Binder variants against a SWIM-type domain-containing protein from Pyrobaculum

Target, the Pyrobaculum SWIM-type domain-containing protein (possibly one domain of it): MYCREAVKKALFALDREVFIETVERRGGWLLAICYVKSQSQPDFCYQVFLKIKLGTRYFVGHCECPDFKFRGGPCKHIVRAKVALREYLKIKKGVK

Starting minibinder: NQEEYEEFQRDVDDLLRVLPNASRSAVERIAREIRRNGSVYVRVREKDGTEYDGALYDLPELAQ

A model of the two together, with the target as the first chain:
């Protein structure tokens, strides 16, 4: 989607490059919808979905970018979204 | 050795909580792949029948 739309939906942004739209706890999971700015298409943002199993160190990530679709492994957008979510959660807990 | 075995079994137990419908042998393969490559490609099926592709990561800083 265009990043300006991601900005309108965001409840938190990191470095004007990562935008968190929603964060929801559902059962033992934390679900987040994020948007990460494309480096190759400056007005475009890829959607990143994070599903984190609370009480473990594991999570599932999905990204719309070509690197993720082709390789299925960690792409930079998933990593950046996870970092932004960690920073958001620190702010909500008041922990630095 | 026994310590490495026990650590691996704890990882498998955690992953079974992530993938409750997978067999233990499938989860063991996933755990080894994550240790080797940092992530593994999975197809997730939710209880409502929704399916999607994802990358499953080991991420210690979110374990709390």
């Amino acid at each position: 989607m265009y990043c300006r739309e991601a900005v309108k939906k965001a409840l938190f942004a990191l470095d004007r490059e990562v935008f968190i739209e929603t964060v929801e706890r559902r059962g033992g999971w934390l679900l987040a919808i994020c948007y990460v700015k494309s480096q190759s298409q400056p007005d475009f943002c890829y959607q990143v979905f994070l599903k984190i199993k609370l009480g473990t160190r594991y999570f599932v990530g999905h990204c719309e970018c070509p690197d993720f679709k082709f390789r299925g492994g960690p792409c930079k957008h998933i990593v950046r979204a996870k970092v932004a979510l960690r920073e958001y959660l620190k702010i909500k807990k008041g922990v630095k | 050795n026994q310590e490495e075995y026990e650590e691996f079994q704890r990882d498998v137990d955690d992953l079974l909580r992530v993938l409750p419908n997978a067999s233990r042998s499938a989860v063991e393969r996933i755990a080894r792949e994550i240790r080797r490559n940092g992530s593994v490609y999975v197809r997730v099926r939710e209880k409502d029948g929704t399916e999607y592709d994802g990358a499953l990561y080991d991420l210690p800083e979110l374990a709390q």

All structures and binding outcomes here are predicted, not measured.

1. What happens if binder Leu56 goes to Phe and Tyr57 to Gly? The pair is expected to hurt badly, so the starting design remains the incumbent, the best so far. There, both residues lie on the binder's second strand. Leu56 only grazes the target, while Tyr57 pairs its backbone with target Phe59, rests against Phe59, Pro74 and Ile78, and hydrogen-bonds to the Gly73 backbone. The variant cannot be placed reliably on the target. Losing the ring is a plausible cause, though the swaps are not separated.

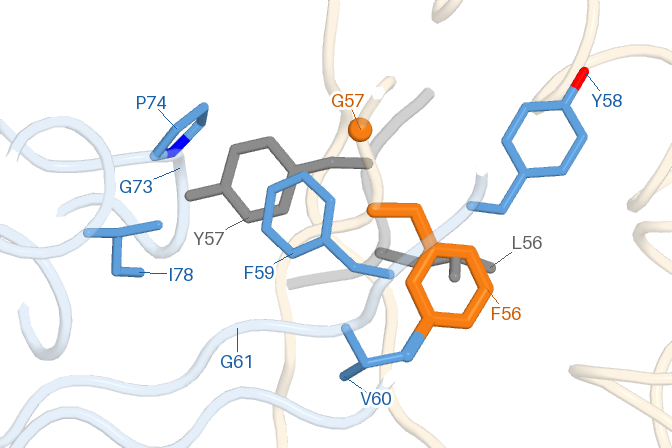
Binder Leu56 to Phe and Tyr57 to Gly, with old side chains gray, new ones orange, and target residues including Tyr58, Phe59 and Pro74 blue. Throughout, dashed lines are the polar contacts of just the one model drawn; the description keeps to bonds found in a majority of the models.

2. How does binder Tyr41 to Arg fare? It is expected to make little difference, and the incumbent stays. On the binder's first strand, either side chain lies against target Gly72, which suggests that this contact does not require a ring.

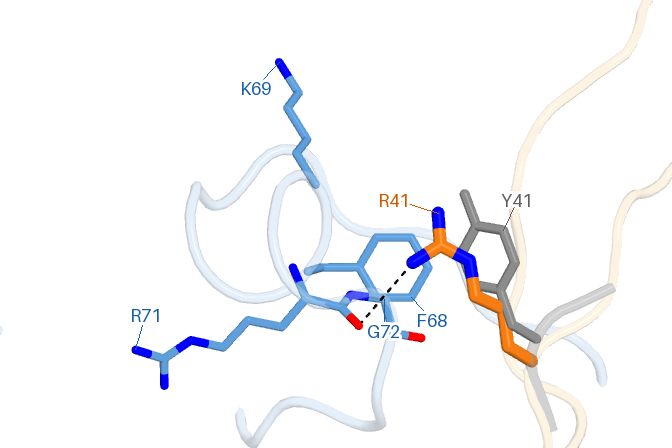
Binder Tyr41 to Arg, with target Phe68, Lys69, Arg71 and Gly72.

3. What about binder Tyr41 to Thr with Gly54 to Ser? These swaps are expected to hurt and are dropped. In the incumbent, Tyr41 meets target Gly72, and second-strand Gly54 skims target Val60, Gly61 and Phe68. Thr may be too short, or Ser may crowd the strand, but the variant yields no dependable complex in which to check.

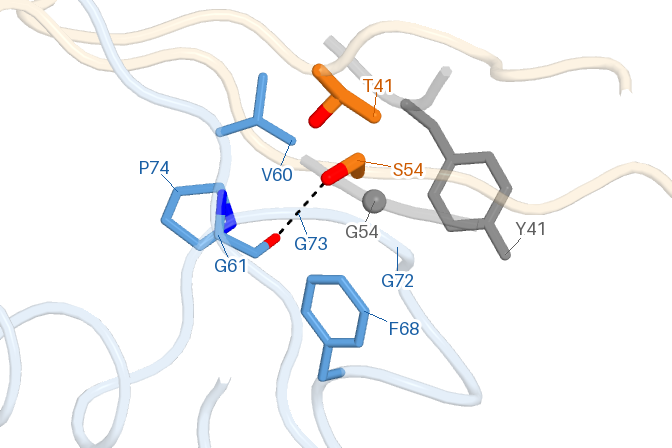
Binder Tyr41 to Thr and Gly54 to Ser, with target Val60, Gly61, Phe68 and Gly72.

4. What comes of binder Arg17 to Lys with Tyr57 to Thr? The combination is expected to hurt greatly and is set aside. Arg17, on the first helix, has only glancing contact around target Trp29 and Lys53, and Lys preserves its charge. The variant's placement is uncertain, but suspicion falls on Thr57, which is much smaller than the ring that covered target Phe59, Pro74 and Ile78.

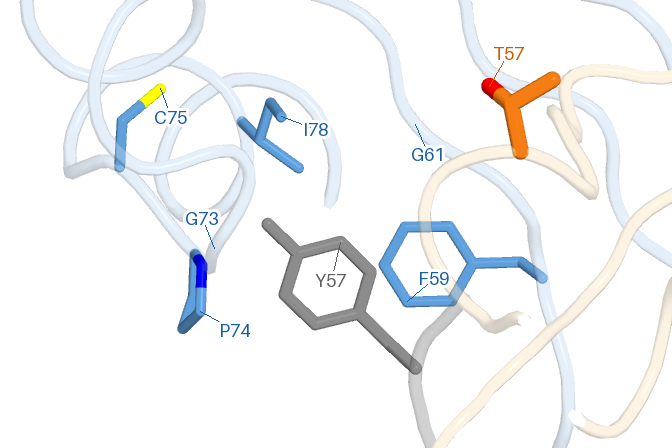
Binder Tyr57 to Thr, overlaid on the earlier design's pose, with target Phe59, Pro74 and Ile78.

5. Does binder Leu56 to Ile matter? It is expected to help, and this variant becomes the incumbent. Leu only brushed target Tyr58, Phe59 and Val60, whereas Ile settles against Tyr58. Ile branches next to the backbone, a shape well suited to strands, so it may steady the binder's strand as well as fit the target ring better.

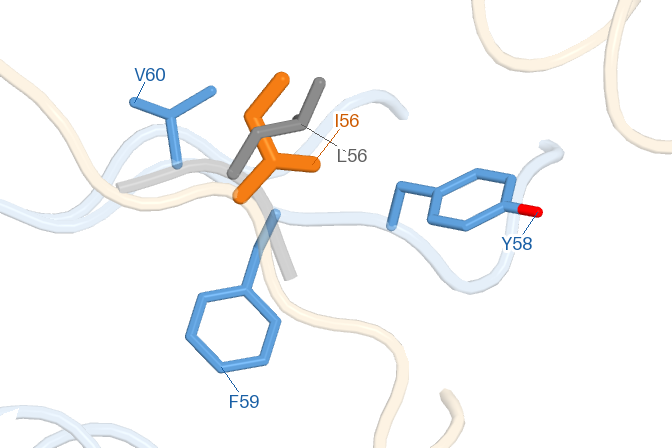
Binder Leu56 to Ile, with target Tyr58, Phe59 and Val60.

6. What does binder Tyr57 to Trp do? The swap is expected to hurt, so Tyr stays. Trp keeps the backbone pairing with target Phe59 and the packing against Phe59, Pro74 and Ile78, and also reaches Gly61. However, it loses this incumbent's contact with target Val79 and its hydrogen bond to the Cys75 backbone. A larger ring apparently does not make up for them.

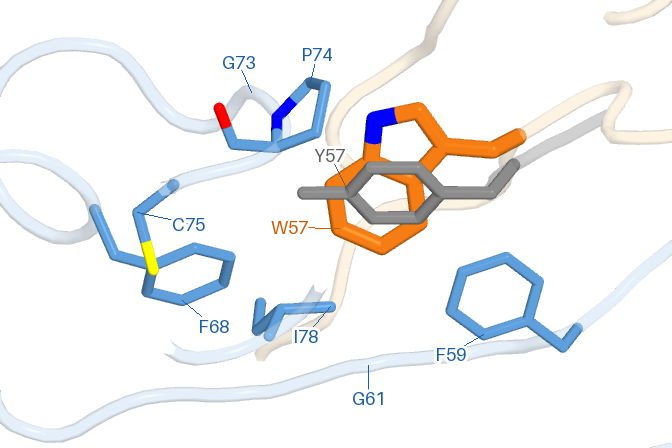
Binder Tyr57 to Trp, with target Phe59, Gly61, Pro74, Cys75 and Ile78.

7. How do binder Gly54 to Ser and Leu62 to Phe fare together? They are expected to hurt severely, and neither is kept. Leu62, in the loop after the second strand, nestles against target Lys82, Val83 and Arg86 and hydrogen-bonds through its backbone to Lys82. No trustworthy arrangement emerges for the variant. A rigid ring may fit that target helix poorly, but Ser54 has now appeared in two setbacks and could also be responsible.

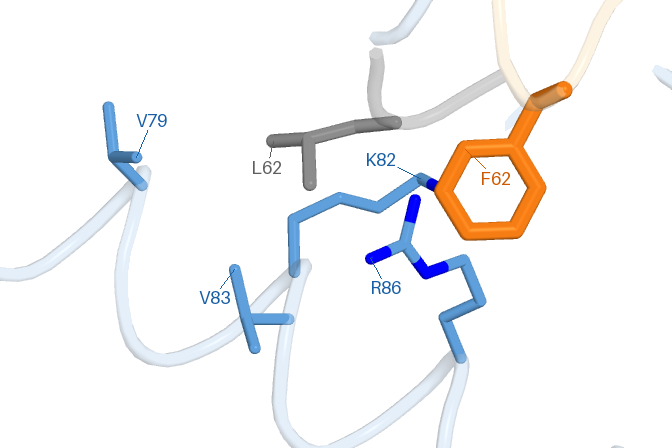
Binder Leu62 to Phe, overlaid on the earlier design's pose, with target Val79, Lys82, Val83 and Arg86.

8. What follows from binder Leu15 to Phe with Ala63 to Leu? This pair is expected to hurt badly, leaving the incumbent in place. First-helix Leu15 leans on target Tyr58, while loop residue Ala63 has no lasting target contact. Added bulk might disturb the Tyr58 contact or the binder's own fold, but without a reliable model of the complex the cause stays open.

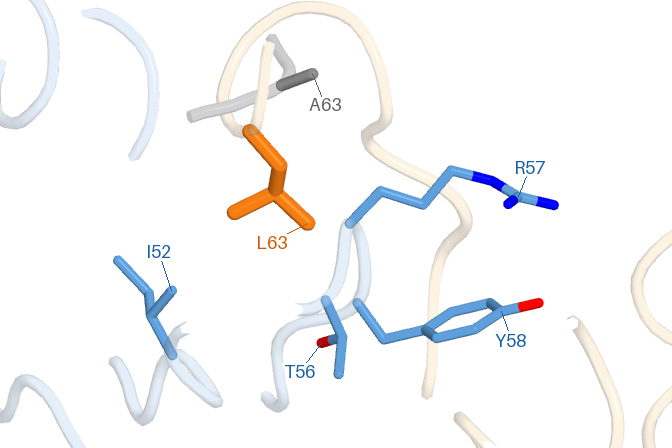
Binder Ala63 to Leu, overlaid on the earlier design's pose, with target Ile52, Thr56, Arg57 and Tyr58.

9. What is the effect of binder Tyr57 to Phe? It is expected to hurt, and Tyr is retained. Phe preserves the backbone pairing with target Phe59 and most of the packing, and adds contact with Gly61 and Gly73. Like Trp, it loses target Val79 and the hydrogen bond to Cys75. Since Phe lacks only the hydroxyl, that group seems useful here, perhaps in positioning the ring.

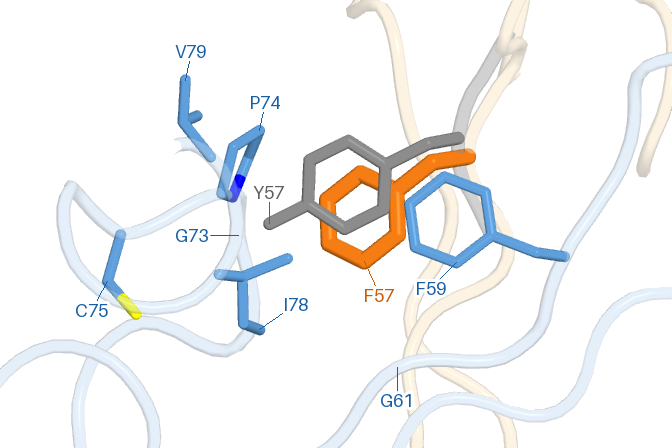
Binder Tyr57 to Phe, with target Phe59, Pro74, Cys75, Ile78 and Val79.

10. What if binder Tyr41 goes to Arg and Tyr57 to Arg? Together they are expected to hurt greatly and are discarded. In the incumbent, Tyr41 touches target Phe68, Gly72 and Gly73, and Tyr57 covers the nonpolar patch around target Phe59 and Pro74. The variant has no convincing bound position. Arg41 alone was neutral earlier, so a charge on that patch is the likelier problem.

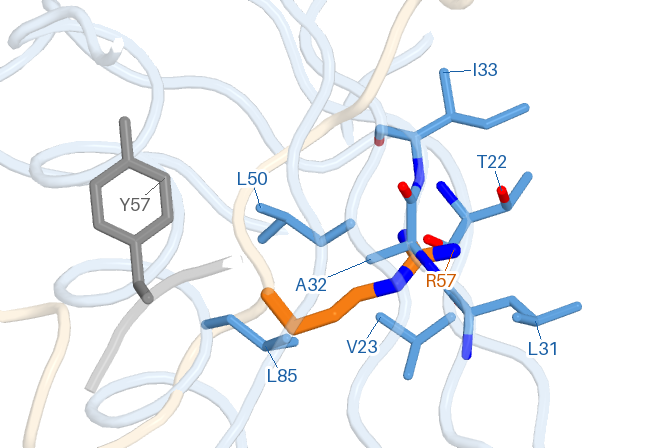
Binder Tyr57 to Arg, overlaid on the earlier design's pose, with target residues including Leu31, Ile33, Leu50 and Leu85.

11. Where do binder Asp11 to Arg and Ala55 to Thr lead? They are expected to help, and both enter the incumbent. On the second strand, Thr55 keeps Ala's backbone pairing with target Gly61 and adds a hydrogen bond to the Gly73 backbone. On the first helix, Arg11 replaces a salt bridge to target Arg57 with a nearby like charge, though it gains a backbone hydrogen bond to target Tyr58. Binder Glu46 also loses its salt bridge to target Lys51. The new hydrogen bonds may outweigh these costs, but neither swap can be credited alone.

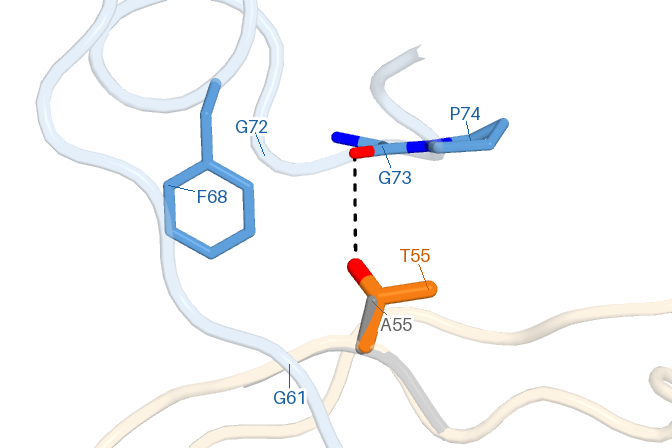
Binder Ala55 to Thr, with target Gly61, Phe68, Gly72, Gly73 and Pro74.

12. What about binder Glu7 to Gln with Leu59 to Asp? This pair is expected to help greatly, and both swaps are carried forward. First-helix position 7 has no persistent target contact either way. In the loop, Leu59 touched target Phe59 and Val79. Asp59 still touches Phe59, pairs its backbone with target Arg57 and forms a salt bridge with Lys82. Binder Glu61 also gains a salt bridge to target Arg86. Matching this positive target helix probably explains the gain, although Asp59 is not tested alone.

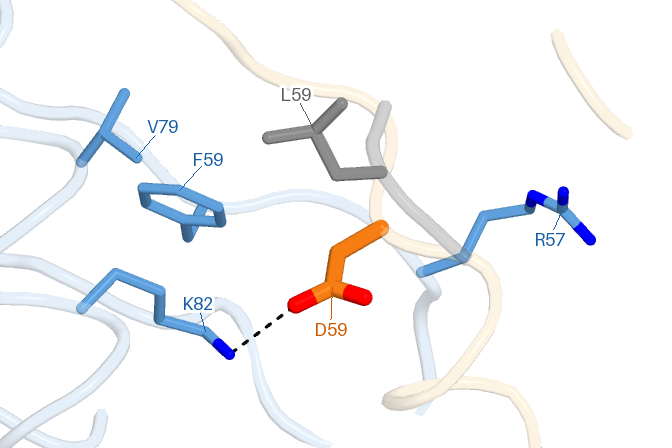
Binder Leu59 to Asp, with target Arg57, Phe59, Val79 and Lys82.

13. How does binder Tyr52 to Phe with Asp59 to Pro turn out? It is expected to hurt severely, so the incumbent holds. Second-strand Phe52 lies against target Lys51 and Val60, where Tyr only grazed Lys51. Pro59, with neither a charge nor a backbone NH, loses the links to target Lys82 and Arg57 and scarcely reaches Phe59. The bridge from binder Glu61 to target Arg86 goes too. These losses in the loop probably dominate.

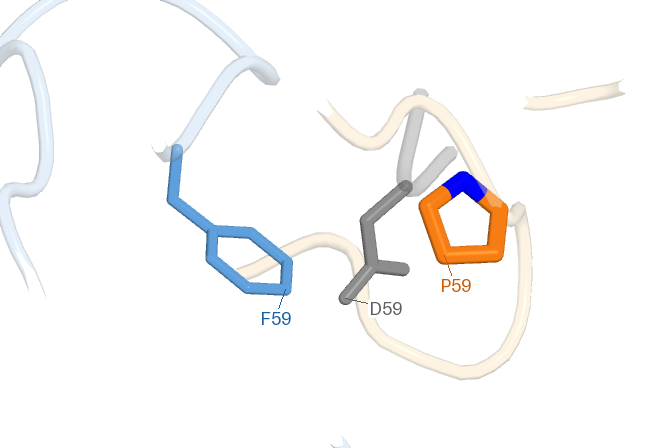
Binder Asp59 to Pro, with the old binder overlaid on the new pose and target Phe59 drawn.

14. What do binder Gly54 to Ala and Tyr57 to Met bring? They are expected to hurt and are not adopted. Ala54 touches the target as lightly as Gly did. Met57 retains the backbone pairing with target Phe59 and the packing against Phe59, Pro74 and Ile78, matching Tyr, which in this incumbent no longer bonds to Cys75. Binder Asp53 loses a hydrogen bond to target His62, but other contacts appear, so the contacts give no clear explanation.

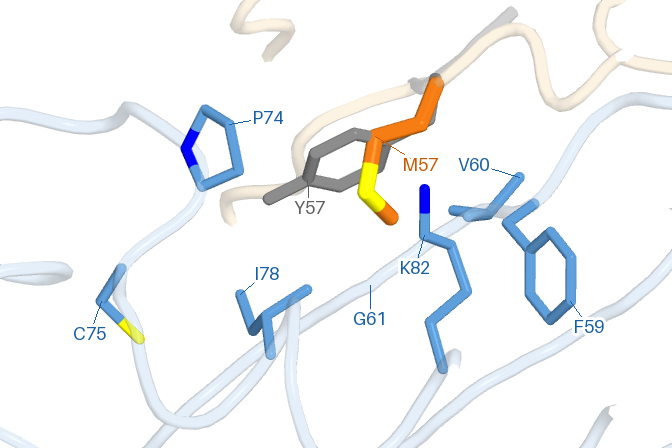
Binder Tyr57 to Met, with target Phe59, Pro74, Cys75 and Ile78.

15. What happens with binder Asp59 to Arg and Leu62 to Glu? The swaps are expected to hurt badly, and the incumbent stands. Arg59 keeps the backbone pairing with target Arg57 but puts a positive charge beside Lys82. Glu62 forms salt bridges with target Lys82 and Arg86, yet gives up Leu's packing against Ile52, Arg57 and Phe59, while binder Glu61 loses its bridge to Arg86. The relocated acid seems unable to offset the repulsion and lost packing.

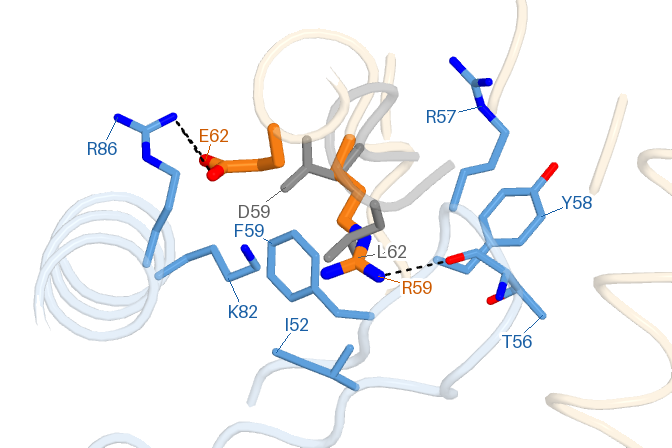
Binder Asp59 to Arg and Leu62 to Glu, with target Ile52, Arg57, Phe59, Lys82 and Arg86.

16. How do binder Arg17 to Phe and Val18 to Leu fare? These first-helix swaps are expected to hurt greatly and are dropped. Phe17 rests on target Lys53, losing Arg's hydrogen bond to the Leu54 backbone. Val18 touched target Trp29 and Lys53, whereas Leu18 reaches Trp29, Lys51, Tyr58 and Val60. Elsewhere, binder Tyr41 leaves target Phe68, and binder Leu62 leaves target Arg57. The extra bulk may shift the binder, though the contacts do not account for so large a drop.

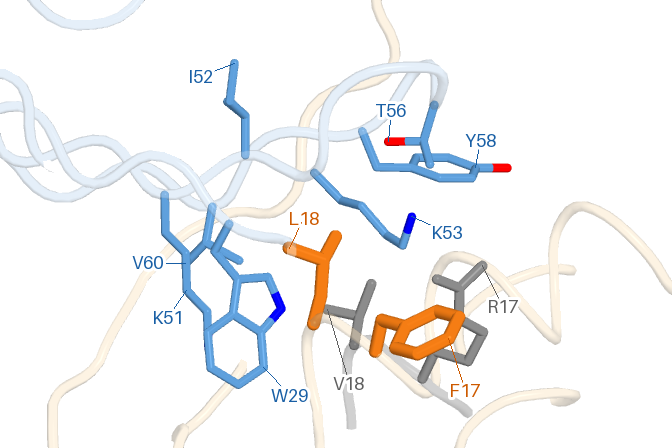
Binder Arg17 to Phe and Val18 to Leu, with target Trp29, Lys51, Lys53, Tyr58 and Val60.

17. Does binder Arg17 to Glu matter? It is expected to leave binding about the same, so Arg stays. Glu exchanges the hydrogen bond to the target Leu54 backbone for contact with Lys53. Tolerance of a charge reversal suggests that Arg17's bond is dispensable.

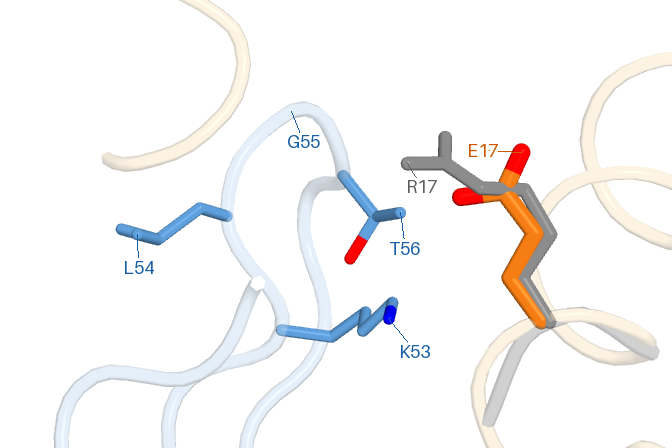
Binder Arg17 to Glu, with target Lys53, Leu54, Gly55 and Thr56.

18. What comes of binder Gly54 to Tyr with Tyr57 to Glu? The pair is expected to hurt severely and is not kept. Tyr54 presses on target Val60, which Gly only skimmed. Glu57 keeps the backbone pairing with target Phe59 and gains a salt bridge to Lys82, but loses Ile78. An acid may suit this nonpolar patch poorly despite the bridge, and bulk at binder position 54 may add to the cost.

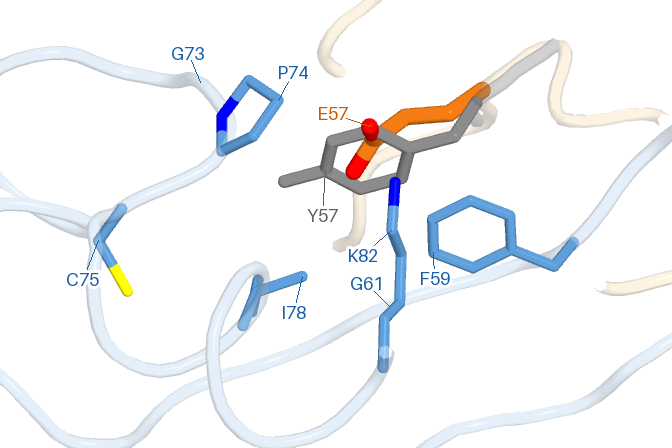
Binder Tyr57 to Glu, with target Phe59, Pro74, Ile78 and Lys82.

The best design overall is variant 12, predicted to bind far better than the start and modelled with a confident interface. It carries Glu7 to Gln, Asp11 to Arg, Ala55 to Thr, Leu56 to Ile and Leu59 to Asp.

Its sequence: NQEEYEQFQRRVDDLLRVLPNASRSAVERIAREIRRNGSVYVRVREKDGTEYDGTIYDDPELAQ

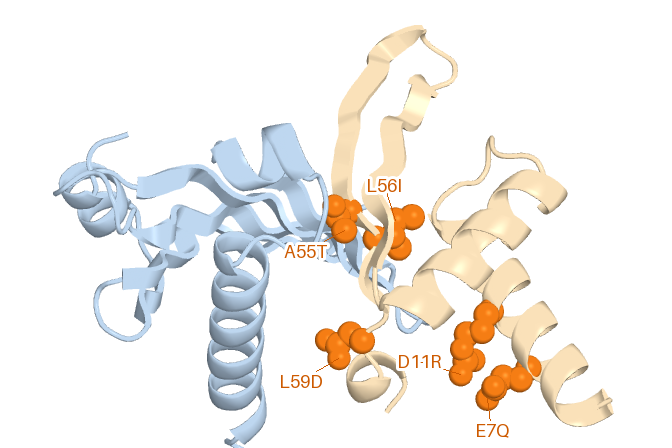
The whole final complex, with the target pale blue, the binder pale orange and side chains that differ from the start as orange spheres.

The predictions favor a binder whose positions 55, 57 and 59 pair backbone to backbone with target Gly61, Phe59 and Arg57. Along that stretch they prefer Ile56 against target Tyr58, and Tyr57 on the patch formed by target Phe59, Pro74 and Ile78. A small hydroxyl side chain at binder position 55 and an acid at 59 also appear favorable, though each arrived with another swap. In the binder's loop, Asp59 and Glu61 meet target Lys82 and Arg86 while Leu62 supplies nonpolar packing. On its first helix, the modestly sized Leu15 and Val18 cover target Tyr58 and Trp29.

Binder position 17 tolerates Glu, and position 41 tolerates Arg in the starting design. The predictions argue against replacing Tyr57, even with another aromatic residue. With less certainty, because the swaps came in pairs, they also disfavor Pro or Arg at binder position 59, Phe or Glu at 62, anything larger than Gly at 54, and extra bulk at 15 or 18.